Fitting a nanobody to a carboxypeptidase regulatory-like domain

The target, a carboxypeptidase regulatory-like domain-containing protein from Bacteroidota, presents an awkward piece of chemistry. The site is mostly β-strand, with exposed hydrophobic side chains lying among charges and small hydroxyl groups. A binder has to cover the greasy parts without burying polar groups that then lack partners. The structures and binding effects described here, however plausible, are computed predictions rather than measurements.

Target sequence: MKFTGIKLAAITFAAAGLFAFNSLRSGSIKGTVSPAEGGVRAWAESSTDTLRAPVINGSYEITDAKPGSYKVIIEAKPPYKNAAKDGITVTDGQAADAGEIKLEK

Starting nanobody: QVQLVESGGGLVQAGGSLRLSCAASGSTSDISRMGWYRQAPGKERELVAAILLSIGSTYYADSVKGRFTISRDNAKNTVYLQMNSLKPEDTAVYYCAASQIFQEGPYWGQGTQVTVSS

In silico complex, binder last:
Amino acid sequence: MKFTGIKLAAITFAAAGLFAFNSLRSGSIKGTVSPAEGGVRAWAESSTDTLRAPVINGSYEITDAKPGSYKVIIEAKPPYKNAAKDGITVTDGQAADAGEIKLEK
Amino acid sequence: QVQLVESGGGLVQAGGSLRLSCAASGSTSDISRMGWYRQAPGKERELVAAILLSIGSTYYADSVKGRFTISRDNAKNTVYLQMNSLKPEDTAVYYCAASQIFQEGPYWGQGTQVTVSS
């Protein structure tokens, strides 16, 4: 029972828990574009980073997204205009789903 | 083209405060992100604070967290850096930067000197 000296290490474990927060894992942002042939690339922009991925068959997945809030922009090809969606949140290690972005002419 | 004009720098005692302003003009509707960098003599330019204008999410360097606050006035295309509890190591030229989506690099202001005396 008497591991009070080991509880000194347990107090240190609380400090070590703070170190664990410094190793947040990258997540991803996925979504779809309609019509499927209208999107060229998807871009994700945060306060610090700009990321991109191709749109393939109306779908995309942007990898290596640090946790944070993003704006997703679809770079479209003529006759479609670019489109965007705000407020996409990536959490530690998780895939965020931006949903469907409909392109207009 | 985007032009950025910084103001608000100067000399201040340690523990004091300054507020920097950066006004953007030109093709400002496409600006997505604005931020502040600083460069001390003999050091590399470093990112201090940034804000994504569409949703207001922010970034702060660890060395300034809790002391500096970035904010914006979208009606005036202006961002601010409120700098509190200033330390001599905050002495640097502070540069405003603005990014547009699909652009390779940010636009830069001329810089404003901040000097913190001990």
């Amino acid at each position: 029972m008497k591991f009070t000296g080991i509880k000194l290490a347990a107090i240190t474990f609380a400090a070590a828990g703070l170190f664990a927060f410094n190793s947040l894992r990258s997540g991803s942002i996925k979504g779809t574009v309609s019509p499927a042939e209208g999107g060229v690339r998807a871009w994700a922009e945060s306060s610090t980073d700009t990321l991109r991925a191709p749109v393939i068959n109306g779908s995309y997945e942007i990898t290596d997204a640090k946790p944070g809030s993003y704006k997703v922009i679809i770079e479209a090809k003529p006759p479609y205009k670019n489109a965007a969606k705000d407020g996409i949140t990536v959490t530690d290690g998780q895939a965020a789903d931006a949903g469907e972005i409909k392109l207009e002419k | 083209q985007v032009q950025l004009v910084e103001s608000g720098g100067g000399l201040v005692q340690a523990g004091g405060s300054l507020r920097l302003s950066c006004a953007a003009s030109g093709s400002t509707s496409d600006i997505s992100r604005m931020g502040w960098y600083r460069q001390a003599p003999g050091k590399e330019r470093e990112l201090v604070a940034a804000i994504l204008l569409s949703i207001g999410s922010t970034y702060y360097a660890d060395s300034v967290k809790g002391r500096f606050t970035i904010s914006r006035d979208n009606a005036k295309n202006t961002v601010y850096l409120q700098m509190n509890s200033l330390k001599p190591e905050d002495t640097a030229v502070y540069y405003c930067a603005a990014s547009q989506i699909f652009q390779e690099g940010p636009y830069w202001g001329q810089g404003t000197q901040v000097t913190v005396s001990s």

Numbering is sequential along each chain, not by an antibody scheme. Every mutation is in the nanobody, and each mutant is compared with the parent, the best design up to that point. The starting nanobody has no reliable modelled position on the target.

1. With I55->S, predicted binding holds about steady. The mutation trades a hydrophobic CDR2 side chain for a small hydroxyl, which just grazes target D86. The parent offers no trustworthy pose for comparison, and it stays as it is.

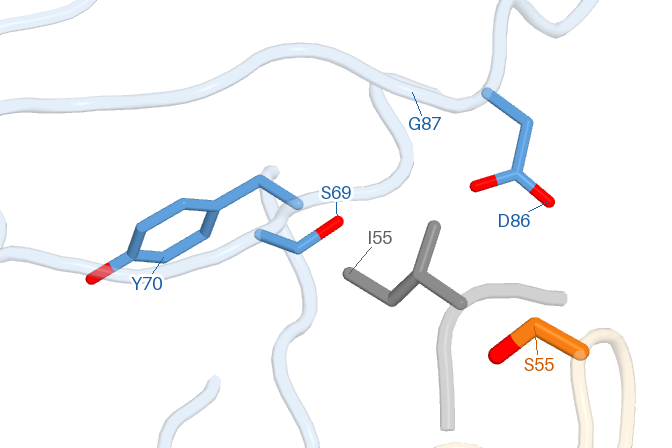
I55->S near target S69 and D86, with the old side chain gray, the new one orange and target residues blue. The close-ups each come from a single predicted structure, whose polar contacts are dashed; the text counts only contacts that most of the models share.

2. For Y59->P + I101->Q + F102->I, the prediction is weaker binding. CDR2 and CDR3 each lose an aromatic ring, and CDR3 gains a polar amide. Neither parent nor mutant docks convincingly, so we cannot say which change does the harm.

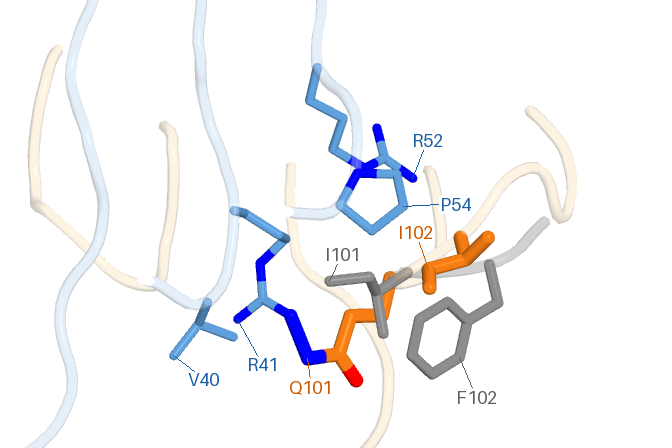
I101->Q + F102->I near target R41, R52 and P54, with the old binder laid onto the new pose.

3. The binder is altered by L52->F + S54->N + S57->W, and its predicted grip loosens. All three add bulk to CDR2, yet the pose remains unsettled. Extra aromatic surface is not enough here, though the individual effects cannot be separated.

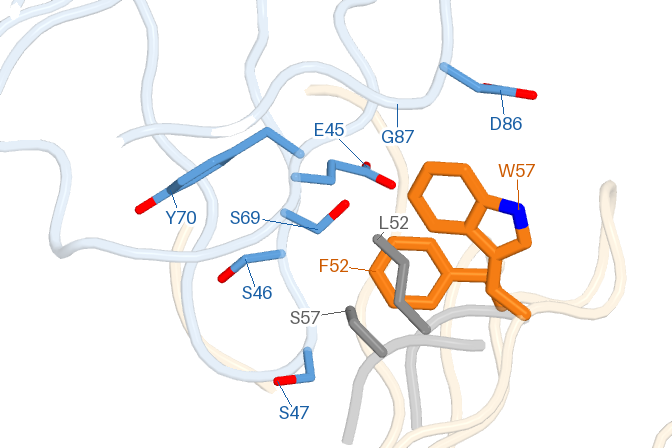
L52->F + S57->W near target E45, S47, S69 and D86.

4. Taken alone, the R33->I mutant is expected to bind less tightly than the parent. CDR1 gives up a positive charge and a versatile hydrogen-bond donor for plain hydrocarbon. That chemistry may matter, but there are no dependable contacts to show how.

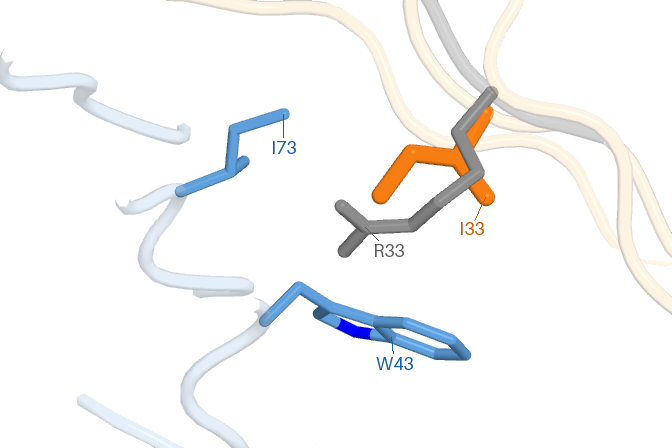
R33->I near target W43 and I73, with the old binder laid onto the new pose.

5. Introduced into the parent, I101->V produces essentially no change in predicted binding. This CDR3 side chain loses a carbon but stays branched and hydrophobic. The docking is still uncertain, and the mutation is not kept.

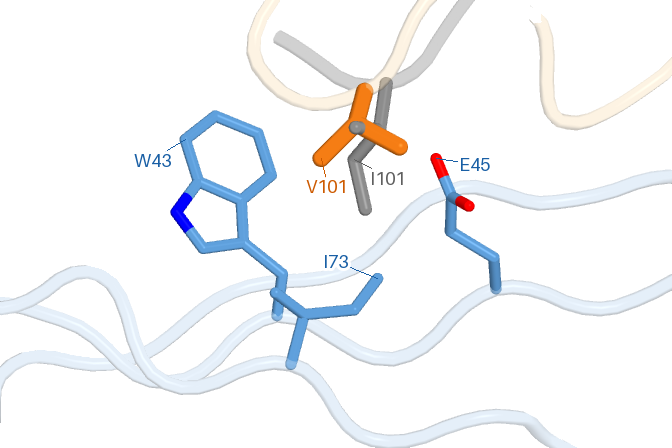
I101->V near target W43, E45 and I73.

6. With L52->V, predicted binding weakens. Valine is shorter than leucine and branches closer to the CDR2 backbone, so reach or shape could be at issue. Neither pose is firm enough to tell.

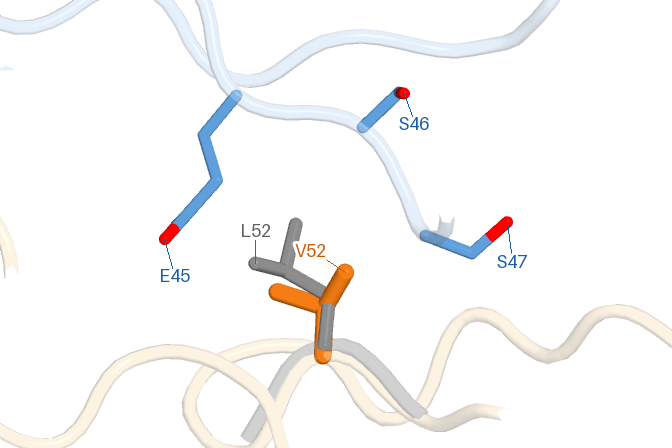
L52->V near target E45, S46 and S47, with the old binder laid onto the new pose.

7. For D30->S + T58->I + E104->F, the prediction is much stronger binding. A defined pose emerges, with F104 of CDR3 lying against target W43, T50 and R52. A phenyl ring suits that spot, since it can pack against both an indole and the flat end of an arginine. I58 in CDR2 only brushes target S47, and S30 in CDR1 makes no lasting contact. F104 is the likeliest contributor, but it is never tested alone, and shedding two negative charges may also count. All three mutations pass into the new parent.

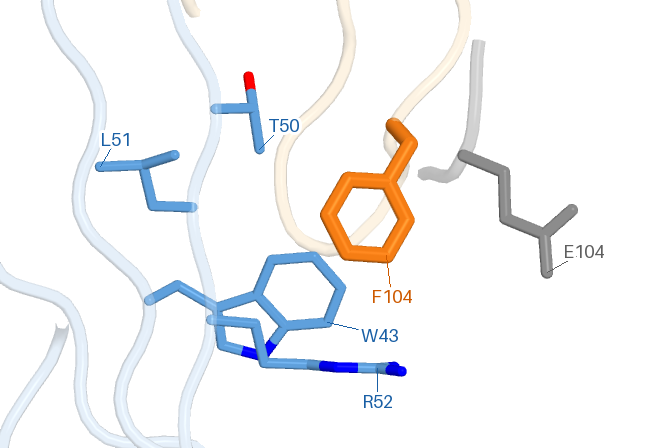
E104->F near target W43, T50 and R52, with the old binder laid onto the new pose.

8. The binder is altered by Y59->N, and its modelled hold on the target slackens. Both tyrosine and asparagine at this CDR2 position rest against T48 in a target loop, so no partner is lost outright. Presumably the broad ring covers the threonine better than a small amide does. Y59 stays.

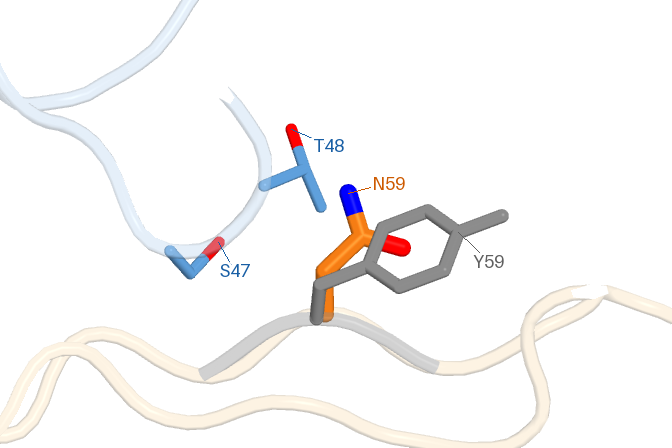
Y59->N near target S47 and T48.

9. Taken as a whole, the S32->Y + R33->H + L52->K mutant is expected to bind far less tightly than the parent, and it no longer docks reliably. In the parent, binder S32 hydrogen-bonds to target E45, while binder L52 lies along target E45, S46 and S47. Binder R33 packs along target S47, T48 and D49, hydrogen-bonding to T50 and to the backbone of S46 and D49. Histidine probably lacks the reach and the donors to copy that arrangement, but the bulky tyrosine and charged lysine may share the blame.

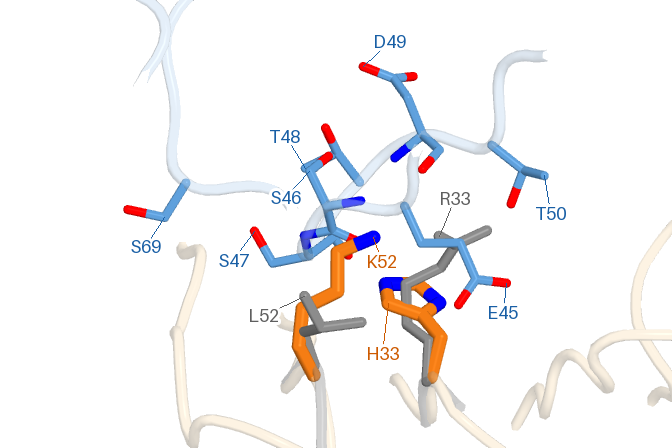
R33->H + L52->K near target residues E45 through T50, with the mutant laid onto the parent's pose.

10. Introduced into the current parent, I55->S produces a gain in predicted binding. I55 packs against target S69 and D86, whereas serine scarcely reaches D86, and the neighbouring binder S54 now hydrogen-bonds to that aspartate. Removing hydrocarbon from beside a carboxylate plausibly lets a better partner approach. The same mutation was neutral in mutant 1, perhaps because that parent had no settled interface to refine. S55 is carried forward.

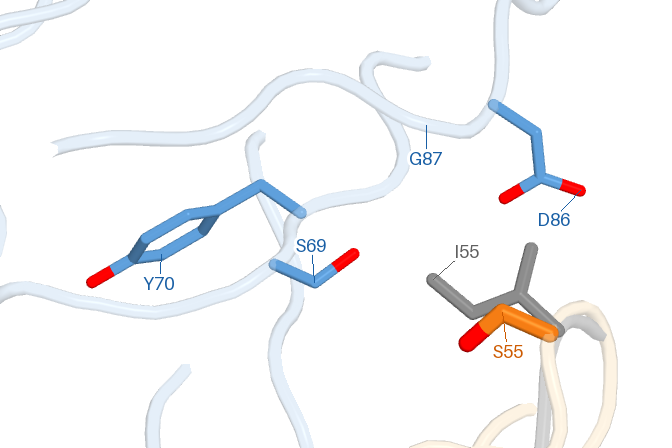
I55->S near target S69 and D86.

11. With S32->V, predicted binding weakens sharply. Valine cannot make the hydrogen bond that binder S32 gives to target E45, and the mutant has no dependable pose. In this parent, the carboxylate may be left without adequate compensation. The mutation is set aside.

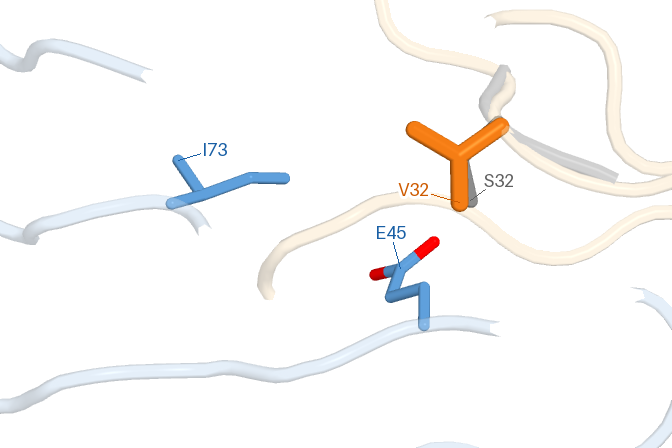
S32->V near target E45 and I73, with the mutant laid onto the parent's pose.

12. For L52->Y, the prediction is much weaker binding. Leucine fits against target E45, S46 and S47, but the mutant adopts a different pose, with tyrosine against target K77 and P78 and hydrogen-bonded to the backbone of P79 and Y80. The ring probably fits poorly in the original position, and new hydrogen bonds elsewhere do not make up for it. Since valine also fared worse, leucine's particular size and shape seem to matter.

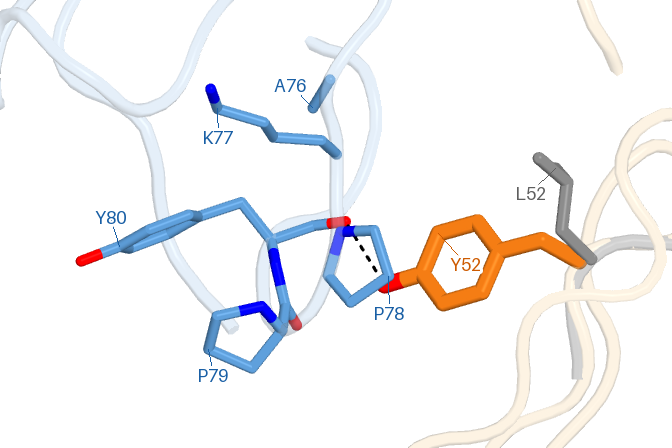
L52->Y near target K77, P78, P79 and Y80, with the old binder laid onto the new pose.

13. The binder is altered by S57->T, and its computed grip loosens. Threonine keeps the hydroxyl and adds a methyl group, and either residue at this CDR2 position only skims target S47 and S69. The contacts do not explain the loss. S57 stays.

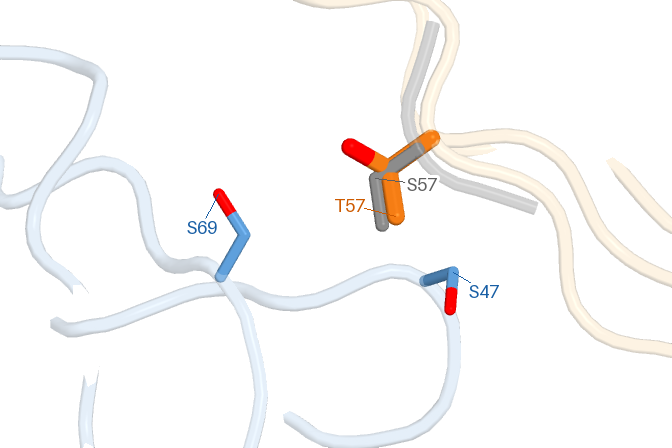
S57->T near target S47 and S69.

14. Taken alone, the Q100->V mutant is expected to bind more tightly than the parent. Both side chains make only glancing contact with target E45, so direct packing gives no explanation. A β-branched residue might steady CDR3, though that is conjecture. V100 joins the parent.

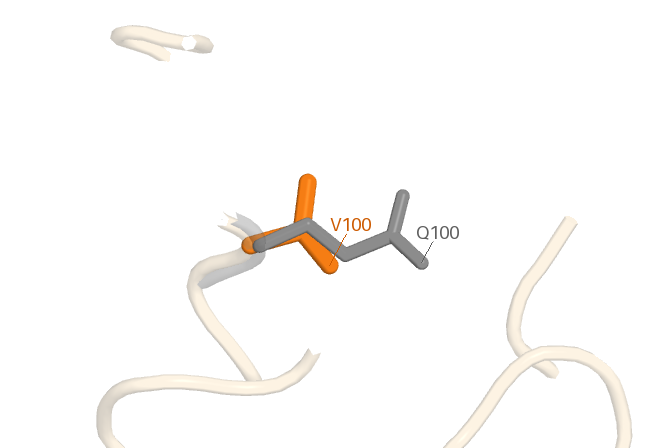
Q100->V, with the old binder laid onto the new pose and no target residue close enough to be drawn.

15. Introduced into this parent, S32->V produces a gain in predicted binding. The serine's hydrogen bond to target E45 gives way to valine packing, and binder R33 now forms a salt bridge with E45, which plausibly compensates the carboxylate. The only difference from mutant 11 is V100, so the effect of V32 appears to depend on position 100. Both lie near E45, but the contacts do not show how they cooperate. V32 is kept.

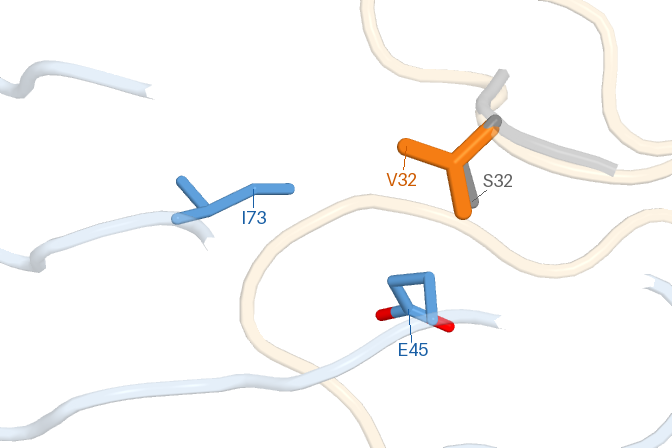
S32->V near target E45 and I73.

16. With F102->V, predicted binding weakens greatly. The CDR3 phenylalanine spans target W43, I73, E75 and N82, while valine reaches only W43 and E75. Binder R33 also loses its packing against target T48, suggesting that the disturbance spreads across the interface. Being hydrophobic is apparently not sufficient here without the ring's breadth. F102 stays.

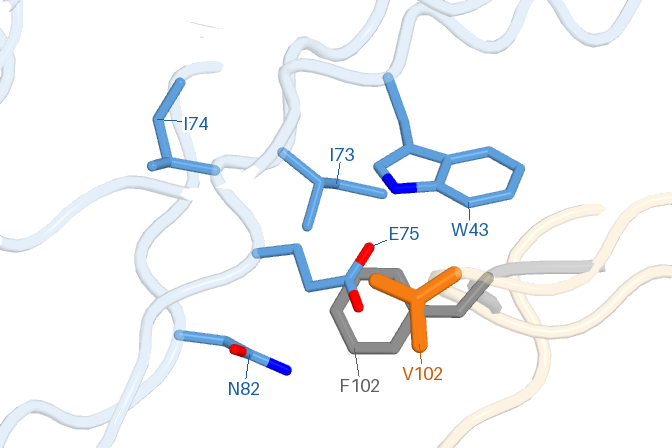
F102->V near target W43, I73, E75 and N82.

The best design is mutant 15, which carries D30->S + S32->V + I55->S + T58->I + Q100->V + E104->F. It is predicted to bind far better than the starting nanobody, and its interface is modelled with confidence.

Final nanobody: QVQLVESGGGLVQAGGSLRLSCAASGSTSSIVRMGWYRQAPGKERELVAAILLSSGSIYYADSVKGRFTISRDNAKNTVYLQMNSLKPEDTAVYYCAASVIFQFGPYWGQGTQVTVSS

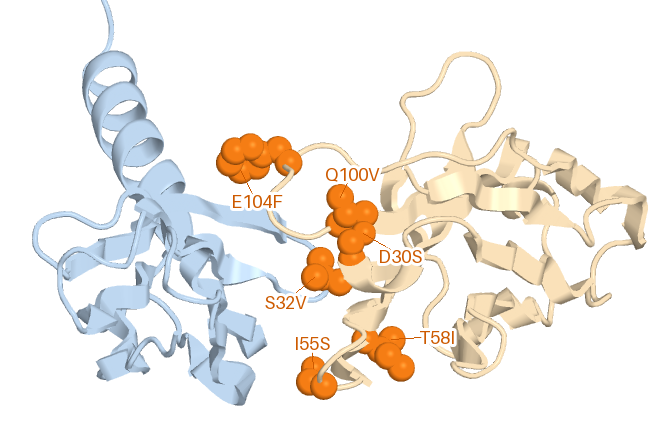
The final complex, with the target pale blue, the binder pale orange and side chains that differ from the start as orange spheres.

What the predictions favor on this target is broad hydrophobic cover on the strands, with well-placed polar partners alongside. In CDR3, F102 and F104 both pack against target W43, and I101 joins F102 against target I73. The case for a large ring is direct at binder position 102, while at 104 it rests on contacts and a combined mutation.

The polar centre favors arginine at binder position 33, long enough to pair with target E45 while hydrogen-bonding to T50 and the nearby backbone. Binder L52 supplies a medium-sized aliphatic side chain against target E45 and S46, and binder Y59 and framework L47 cover target T48. Near target D86, the models favor serine at binder position 55, leaving S54 to make the hydrogen bond and pack against target K71.

The predictions argue against shrinking binder F102 or Y59, replacing R33 or L52, enlarging S57, or keeping a bulky hydrophobe at position 55. Valine at 32 is favored only alongside valine at 100, so a mutation judged in one parent can deserve another look once its surroundings change.